Editing a minibinder against a Bifidobacterium DUF3168 protein

A phenylalanine stands out from a helix of the target, a DUF3168 domain-containing protein from Bifidobacterium, with a methionine one turn away and polar and charged side chains around the pair.

The target's sequence is: MLSIETTLVQFLNRQPELTGIPVSTDVPPQRPERFVTVERVGGDETPFTDHPMLAIQCWGTSRMQASFLAQRVKTLLERATRIPAVARVRIESTLNDPLDEHTPRYQITAELTVHKHM

The 74-residue minibinder starts as: SNFENVTMNDVYKAQDEFEAVMKEVEAAAEEEGELEEVAEENERLFEELEEGMRTMSPSELLKLLLKFIKMKRQ

Here is the predicted structure of the unmutated complex.
């Protein structure tokens, strides 16, 4: 049984718009020029559904690269309802959130509604 | 035409070129004391491209990026 993070990572890695742009749950040890990470940062859970709050971070070598990647990724997240267990995707925010002054990235915060035990 | 088989990789290359051109223009503007005006214009173009990345096709994005590159190199 895969986590929602892993499920979403696999889905995004199949999208042709992200060819050559790796998606993962951890920051790669050698950072690509552009890449995407997915982590769970919260969410409510009931016996039948999960409501994960995900931080989807879009990394680049500049603010422009990171921002443009984030805009494209938001369009792809809207497709994530094609995943059978995913009933809903709601984009809560997108913000410029560099790790430090030399590490550009944007963060998308998204809430999904996921059926448990599908 | 030039835009028939445009991919996102083509767009990313043009994006990198546009960013390089903006940096060159900003550096020149700083030496001439015009950085604030040029930076405001570049921010407006950035915002237009940001919107386009969400809403436009690869061919539309490439056309817009090439237009902006040409405009900055005048």
């Amino acid at each position: 049984m895969l986590s929602i993070e892993t499920t979403l990572v696999q889905f995004l890695n199949r999208q042709p718009e992200l060819t050559g742009i790796p998606v993962s749950t951890d920051v790669p040890p050698q950072r690509p020029e552009r890449f995407v990470t997915v982590e769970r940062v919260g969410g409510d859970e009931t016996p039948f559904t999960d409501h994960p709050m995900l931080a989807i971070q879009c990394w680049g070598t500049s603010r422009m690269q990171a921002s443009f990647l984030a805009q494209r990724v938001k369009t792809l997240l809207e497709r994530a309802t094609r995943i059978p267990a995913v009933a809903r995707v709601r984009i809560e925010s997108t913000l410029n959130d560099p790790l430090d002054e030399h590490t550009p990235r944007y963060q998308i915060t998204a809430e999904l509604t996921v059926h448990k035990h599908m | 035409s030039n835009f028939e088989n445009v991919t996102m990789n083509d767009v990313y290359k043009a994006q990198d070129e546009f960013e390089a051109v903006m940096k060159e223009v900003e550096a020149a503007a700083e030496e001439e004391g015009e950085l604030e005006e040029v930076a405001e214009e570049n921010e407006r173009l950035f915002e237009e491209l940001e919107e386009g990345m969400r809403t436009m096709s690869p061919s539309e994005l490439l056309k817009l990026l090439l237009k902006f590159i040409k405009m900055k190199r005048q």

Two binder helices meet this site. From helix 1, Gln15, Phe18, Glu19 and Met22 gather around target Met64, while Tyr12 and Asp16 reach target Arg34. From helix 2, Phe46, Leu49 and Met53 lie against target Phe68, and Glu43 and Arg54 form salt bridges at either end. All structures and binding effects here are computed rather than measured, so they may be mistaken.

1. The opening round puts phenylalanine in place of Tyr12 and methionine in place of Phe18, and scores above the starting design. Residue 12 gives up its hydrogen bond to the backbone of target Glu17 but keeps its ring against target Ile21 and Arg34. Residue 18 loses its contact with target Met64, while binder Arg54 picks up target Gln71. These contacts do not obviously explain the gain, and neither edit can be credited alone. Both pass into the current lead.

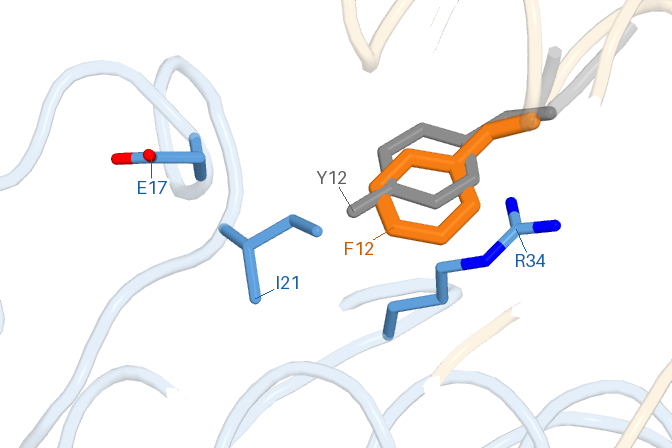
Phenylalanine (orange) in place of Tyr12 (gray), with target Glu17, Ile21 and Arg34 in blue. Dashes in these pictures mark polar contacts in a single prediction; the text follows the consensus of the predictions, so the two can differ.

2. Histidine in place of Gln15 is predicted to diminish binding sharply. The glutamine lies against target Met64 and Phe68, whereas the histidine leaves Phe68 and hydrogen-bonds to target Gln65. The binder shifts, taking its Glu19 and Met22 off Met64 and breaking the salt bridge from its Glu43 to target Arg63. The new hydrogen bond seems poor compensation.

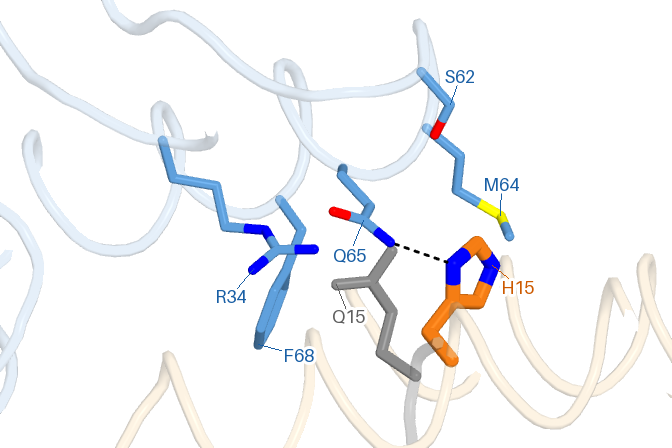
Histidine in place of Gln15, near target Met64, Gln65 and Phe68.

3. With asparagine in place of Glu47, the design scores above the current lead and replaces it. Neither side chain touches the target steadily, and binder Phe46 loses its contact with target Ser67, so the interface offers no clear reason. Removing a charge from an acidic stretch of helix 2 may ease repulsion within the binder.

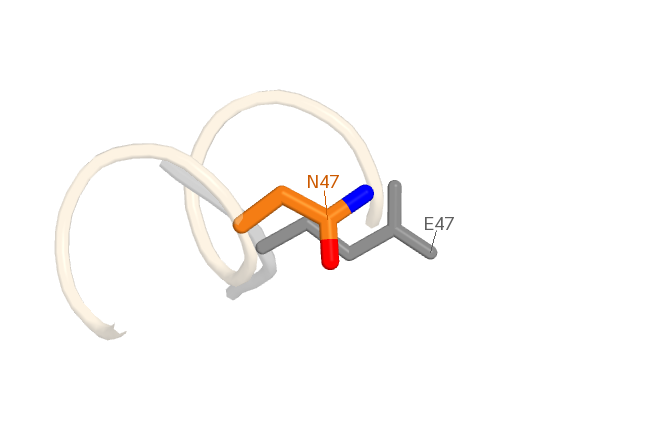
Asparagine in place of Glu47, with no target residue near enough to draw.

4. Leucine in place of Met22, together with glutamine in place of Phe46, scores far below the current lead. Both original residues touch target Met64, and the ring also covers target Arg63 and Phe68. The variant cannot be placed reliably. Putting a polar amide over that hydrophobic patch is a plausible cause, though the leucine may contribute.

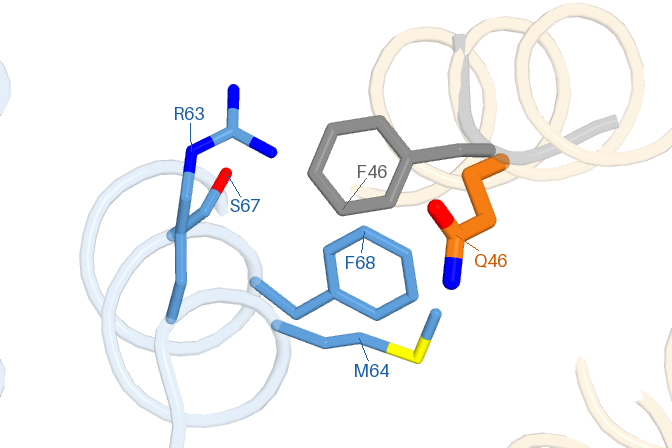
Glutamine in place of Phe46, overlaid on the earlier pose beside target Arg63, Met64, Ser67 and Phe68.

5. Histidine in place of Gln15 returns, now alongside Asn47, and again scores far below the current lead. Here the glutamine hydrogen-bonds to the backbone of target Met64 as well as touching that residue and Phe68. With histidine, no dependable binding mode emerges; a rigid ring probably cannot reproduce the flexible amide's fit.

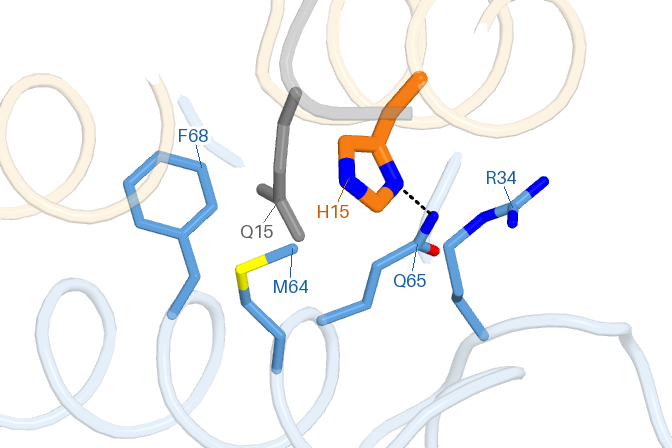
Histidine in place of Gln15, among target Arg34, Met64, Gln65 and Phe68.

6. Glutamate in place of Arg54 is predicted to diminish binding greatly. The arginine lies along target Gln71 and Lys74, hydrogen-bonds to Thr75 and pairs with Glu78. Glutamate only grazes Gln71, and the binder moves. Although the reversal removes a like-charge approach to Lys74, the lost contacts appear to matter more.

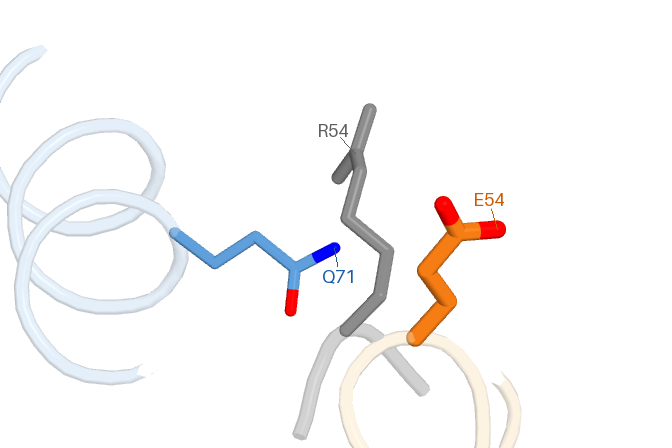
Glutamate in place of Arg54 near target Gln71, with the old binder overlaid on the new pose.

7. Leucine in place of Arg54 also scores far below the current lead. It keeps the contact with target Gln71 but loses those with Lys74, Thr75 and Glu78, and binder Met56 loses its backbone hydrogen bond to target Arg72. Taken with round 6, this suggests that the present pose relies on arginine's reach and positive charge.

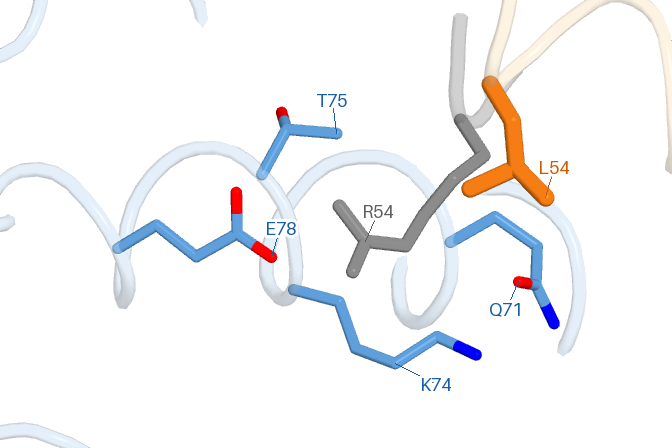
Leucine in place of Arg54, with target Gln71, Lys74, Thr75 and Glu78.

8. Predicted binding diminishes steeply with leucine in place of Phe12. The ring rests on target Ile21 and Arg34, and without it the binder's placement becomes uncertain. Since tyrosine and phenylalanine both sit here, this spot seems to prefer a broad aromatic face, a common partner for arginine, to a smaller aliphatic group.

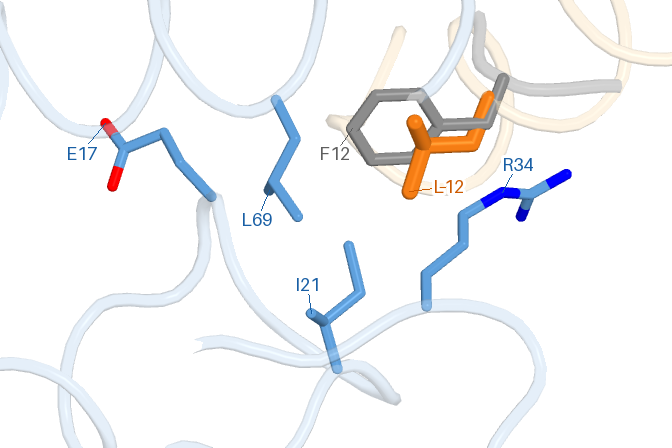
Leucine in place of Phe12, with target Glu17, Ile21, Arg34 and Leu69.

9. Glutamine in place of Met53 scores far below the current lead. The methionine touches target Phe68 while its backbone hydrogen-bonds to target Arg72; the variant has no trustworthy pose. Glutamine is similar in length, so its polarity beside the aromatic ring is the likely trouble.

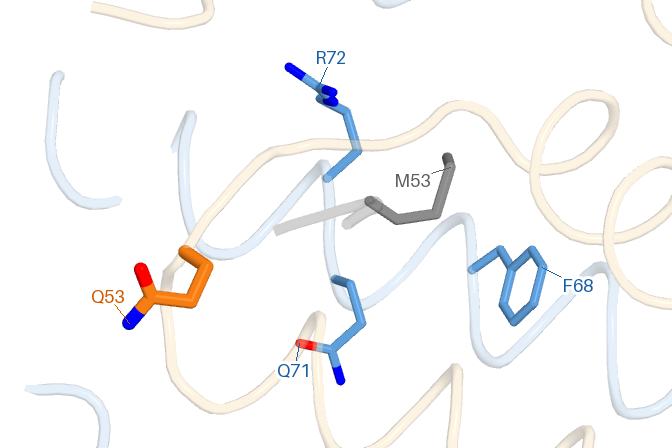
Glutamine in place of Met53, overlaid on the earlier pose by target Phe68, Gln71 and Arg72.

10. Putting phenylalanine in place of Gln15 is predicted to diminish binding severely. The ring still meets target Met64 and Phe68 but cannot supply the hydrogen bond to the Met64 backbone. As the binder shifts, its Asp16 parts from target Arg34 and its Phe46 from Phe68. The extra bulk may be displacing useful neighbours.

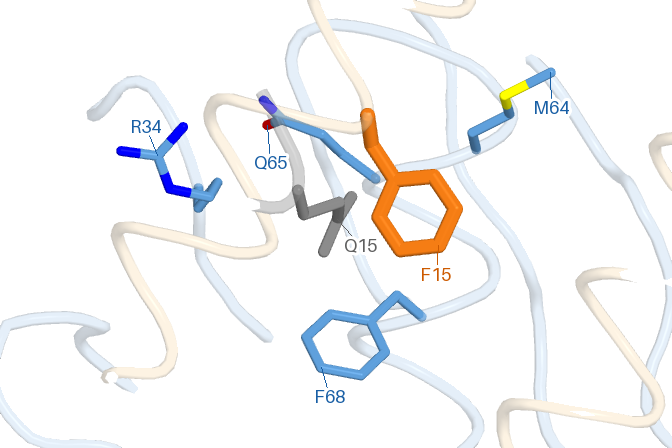
Phenylalanine in place of Gln15, beside target Met64, Gln65 and Phe68.

11. With glutamate in place of Phe46, the design scores far below the current lead. Of the ring's target partners, Arg63, Met64 and Phe68, only Met64 remains. The pose changes, binder Glu19 and Met22 leave Met64, and binder Glu50 loses its hydrogen bond to target Ser67. A carboxylate presumably makes a poor cover for this nonpolar surface.

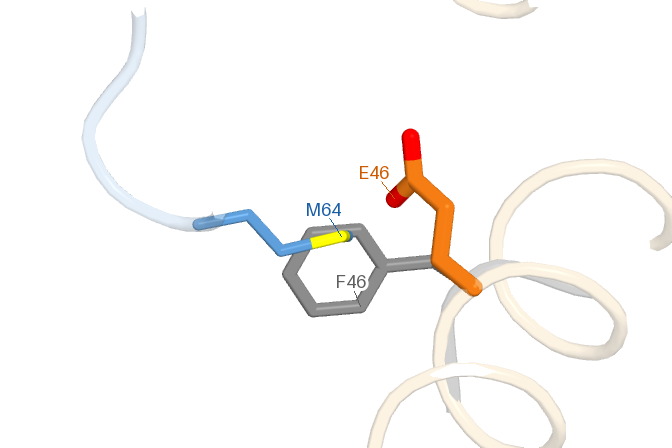
Glutamate in place of Phe46 by target Met64, with the old binder overlaid on the new pose.

12. This round combines tryptophan in place of Phe12 with glutamate in place of Phe46, and scores about level with the current lead, which stays. Glu46 again touches only target Met64. In a shifted pose, however, residue 12 leaves target Ile21 and Arg34 for Glu17, Arg72, Thr75 and Leu76, and binder Asp16 pairs with Arg72. Only the tryptophan distinguishes this design from round 11, so it offsets the glutamate's cost, probably by supporting the new arrangement.

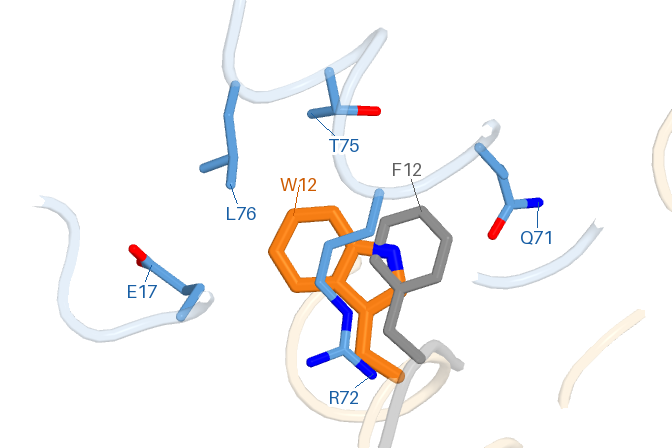
Tryptophan in place of Phe12 among target Glu17, Arg72, Thr75 and Leu76, with the old binder overlaid on the new pose.

13. Methionine in place of Leu49 is predicted to diminish binding markedly. Leucine sits against target Phe68, whereas methionine merely brushes target Met64. The binder moves, and its Gln15, Glu19 and Met22 all lose their packing against Met64. A longer, more flexible chain apparently fits badly here despite being hydrophobic.

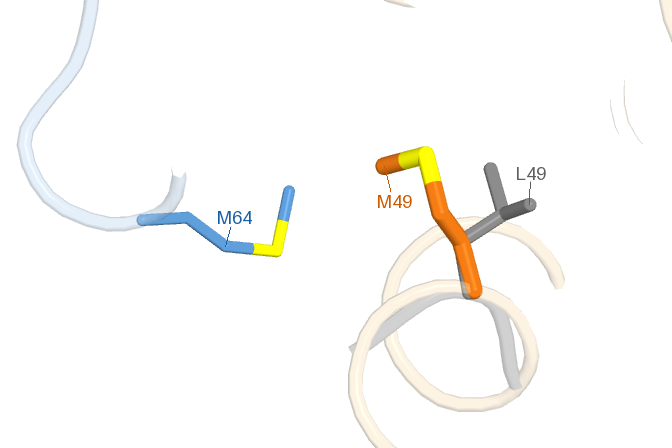
Methionine in place of Leu49 near target Met64, with the old binder overlaid on the new pose.

14. Arginine in place of Glu19 and aspartate in place of Glu50 together score far below the current lead. Glu19 hydrogen-bonds to target Ser62 and lies on Met64; Glu50 hydrogen-bonds to target Ser67 and lies on Phe68 and Gln71. The variant's position is unresolved. The charge reversal, the shortened reach or both could be responsible.

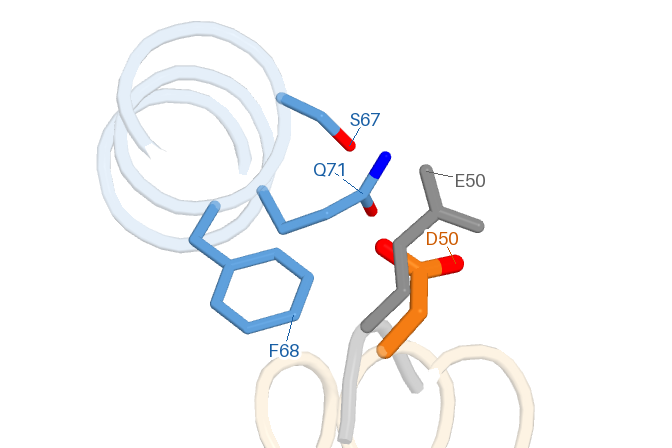
Aspartate in place of Glu50, overlaid on the earlier pose with target Ser67, Phe68 and Gln71.

15. Leucine in place of Phe46 scores below the current lead. It retains target Met64 but loses Arg63 and Phe68, and new contacts from binder Thr7 and Met8 to target Thr19 do not make up the difference. The penalty is milder than for glutamate alone, suggesting that both hydrophobicity and the ring's breadth help.

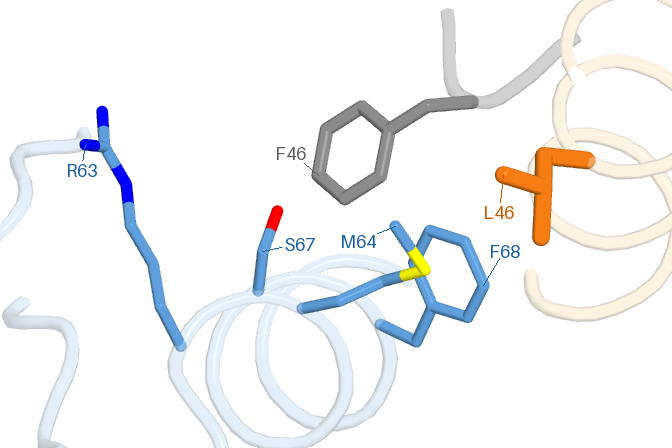
Leucine in place of Phe46, with target Arg63, Met64, Ser67 and Phe68.

16. Valine in place of Leu49 is predicted to boost binding greatly, and this design becomes the current lead. Valine still touches target Phe68, but the binder settles differently: its Phe12 leaves target Ile21 for Glu17 and Arg72, and its Met8 moves to target Thr75. The arrangement recalls round 12. Given the result with methionine, a shorter side chain may be what lets the helices seat better around Phe68.

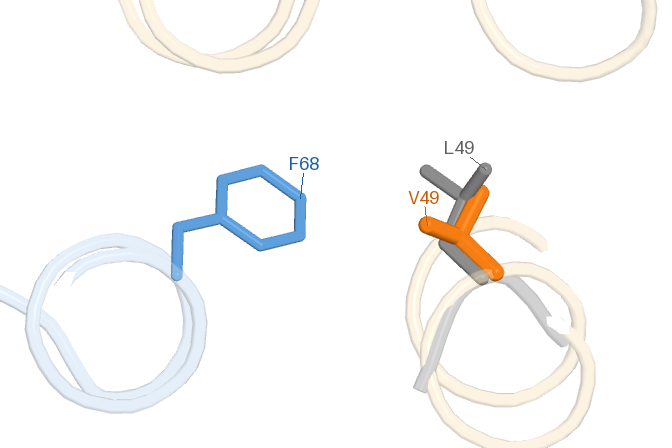
Valine in place of Leu49 against target Phe68, with the old binder overlaid on the new pose.

17. Tried alongside Val49, phenylalanine in place of Gln15 scores far below the current lead. The glutamine now touches target Phe68 and hydrogen-bonds to target Gln71. The ring contacts target Met64, Gln65 and Phe68 without that bond, and a shift pulls binder Phe12 off target Glu17 and Arg72. Both poses seem to prefer a slender hydrogen-bonding residue here.

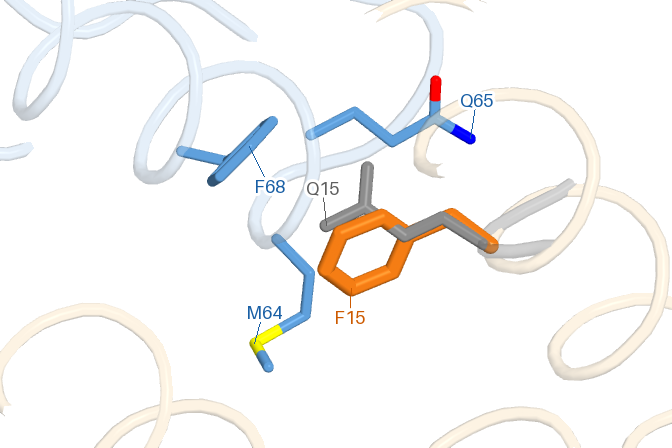
Phenylalanine in place of Gln15 by target Met64, Gln65 and Phe68, with the old binder overlaid on the new pose.

18. Valine in place of Met8, with isoleucine in place of Phe46, is predicted to diminish binding. Residue 8 keeps target Thr75 but loses Gln71. Residue 46 keeps target Met64 but loses Arg63, Ser67 and Phe68, although binder Met18 now reaches Phe68. The reduced coverage echoes round 15, but the two edits' effects cannot be separated.

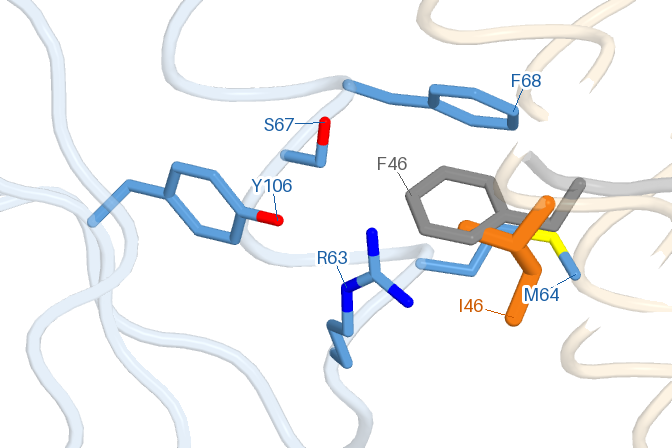
Isoleucine in place of Phe46, with target Arg63, Met64, Ser67, Phe68 and Tyr106.

19. Glutamate in place of Phe12 and glutamine in place of Asp16 score far below the current lead. The ring lies against target Glu17, Arg72 and Thr75, and the aspartate bridges target Arg34 and Arg72. No reliable complex is predicted for the variant. Setting an acid beside Glu17 and neutralising the arginines' partner could each do harm.

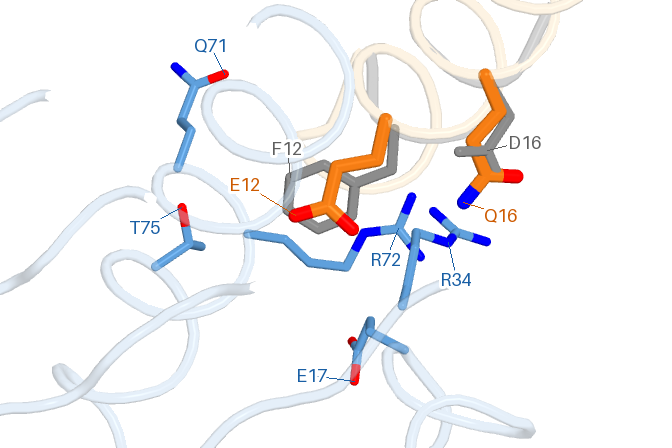
Glutamate in place of Phe12 and glutamine in place of Asp16, overlaid on the earlier pose with target Glu17, Arg34, Arg72 and Thr75.

The best design overall comes from round 16 and carries Phe12, Met18, Asn47 and Val49. It scores far above the start, and its interface is predicted with confidence.

Its sequence is: SNFENVTMNDVFKAQDEMEAVMKEVEAAAEEEGELEEVAEENERLFNEVEEGMRTMSPSELLKLLLKFIKMKRQ

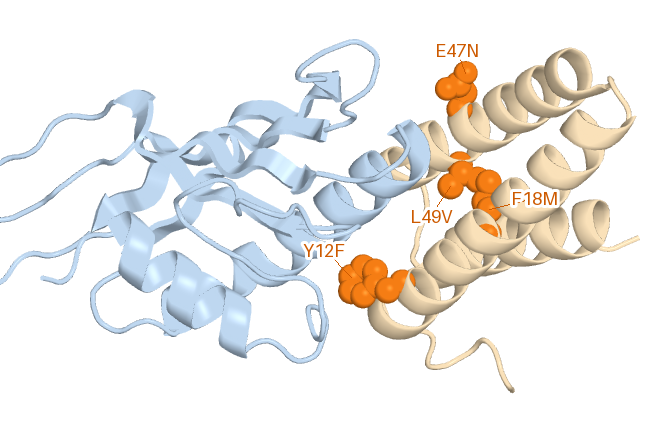
The final complex, with the target pale blue, the binder pale orange and side chains that differ from the start as orange spheres.

The predictions favour a binder that covers target Met64 and Phe68 with closely fitted hydrophobic side chains: a broad ring at 46, a compact valine at 49 and methionine at 53, with Met18 and Met22 alongside. They also favour an aromatic residue at binder position 12, which finishes against target Glu17, Arg72 and Thr75, and glutamine at 15, which combines packing with a hydrogen bond.

Around that core, the modelled binder meets the target's polar rim mainly with acids. Its Asp16 pairs with target Arg34 and Arg72, its Glu43 and Glu50 pair with target Arg63, and its Glu19 hydrogen-bonds to target Gln65. Binder Asn47 also ends up hydrogen-bonded to Arg63, whereas Arg54, important in the earlier pose, has no steady contact in the final one. The predictions argue against rings at 15, a longer chain at 49, a polar amide at 53, and giving up the aromatic at 12 or 46, a loss offset only when tryptophan at 12 accompanies glutamate at 46.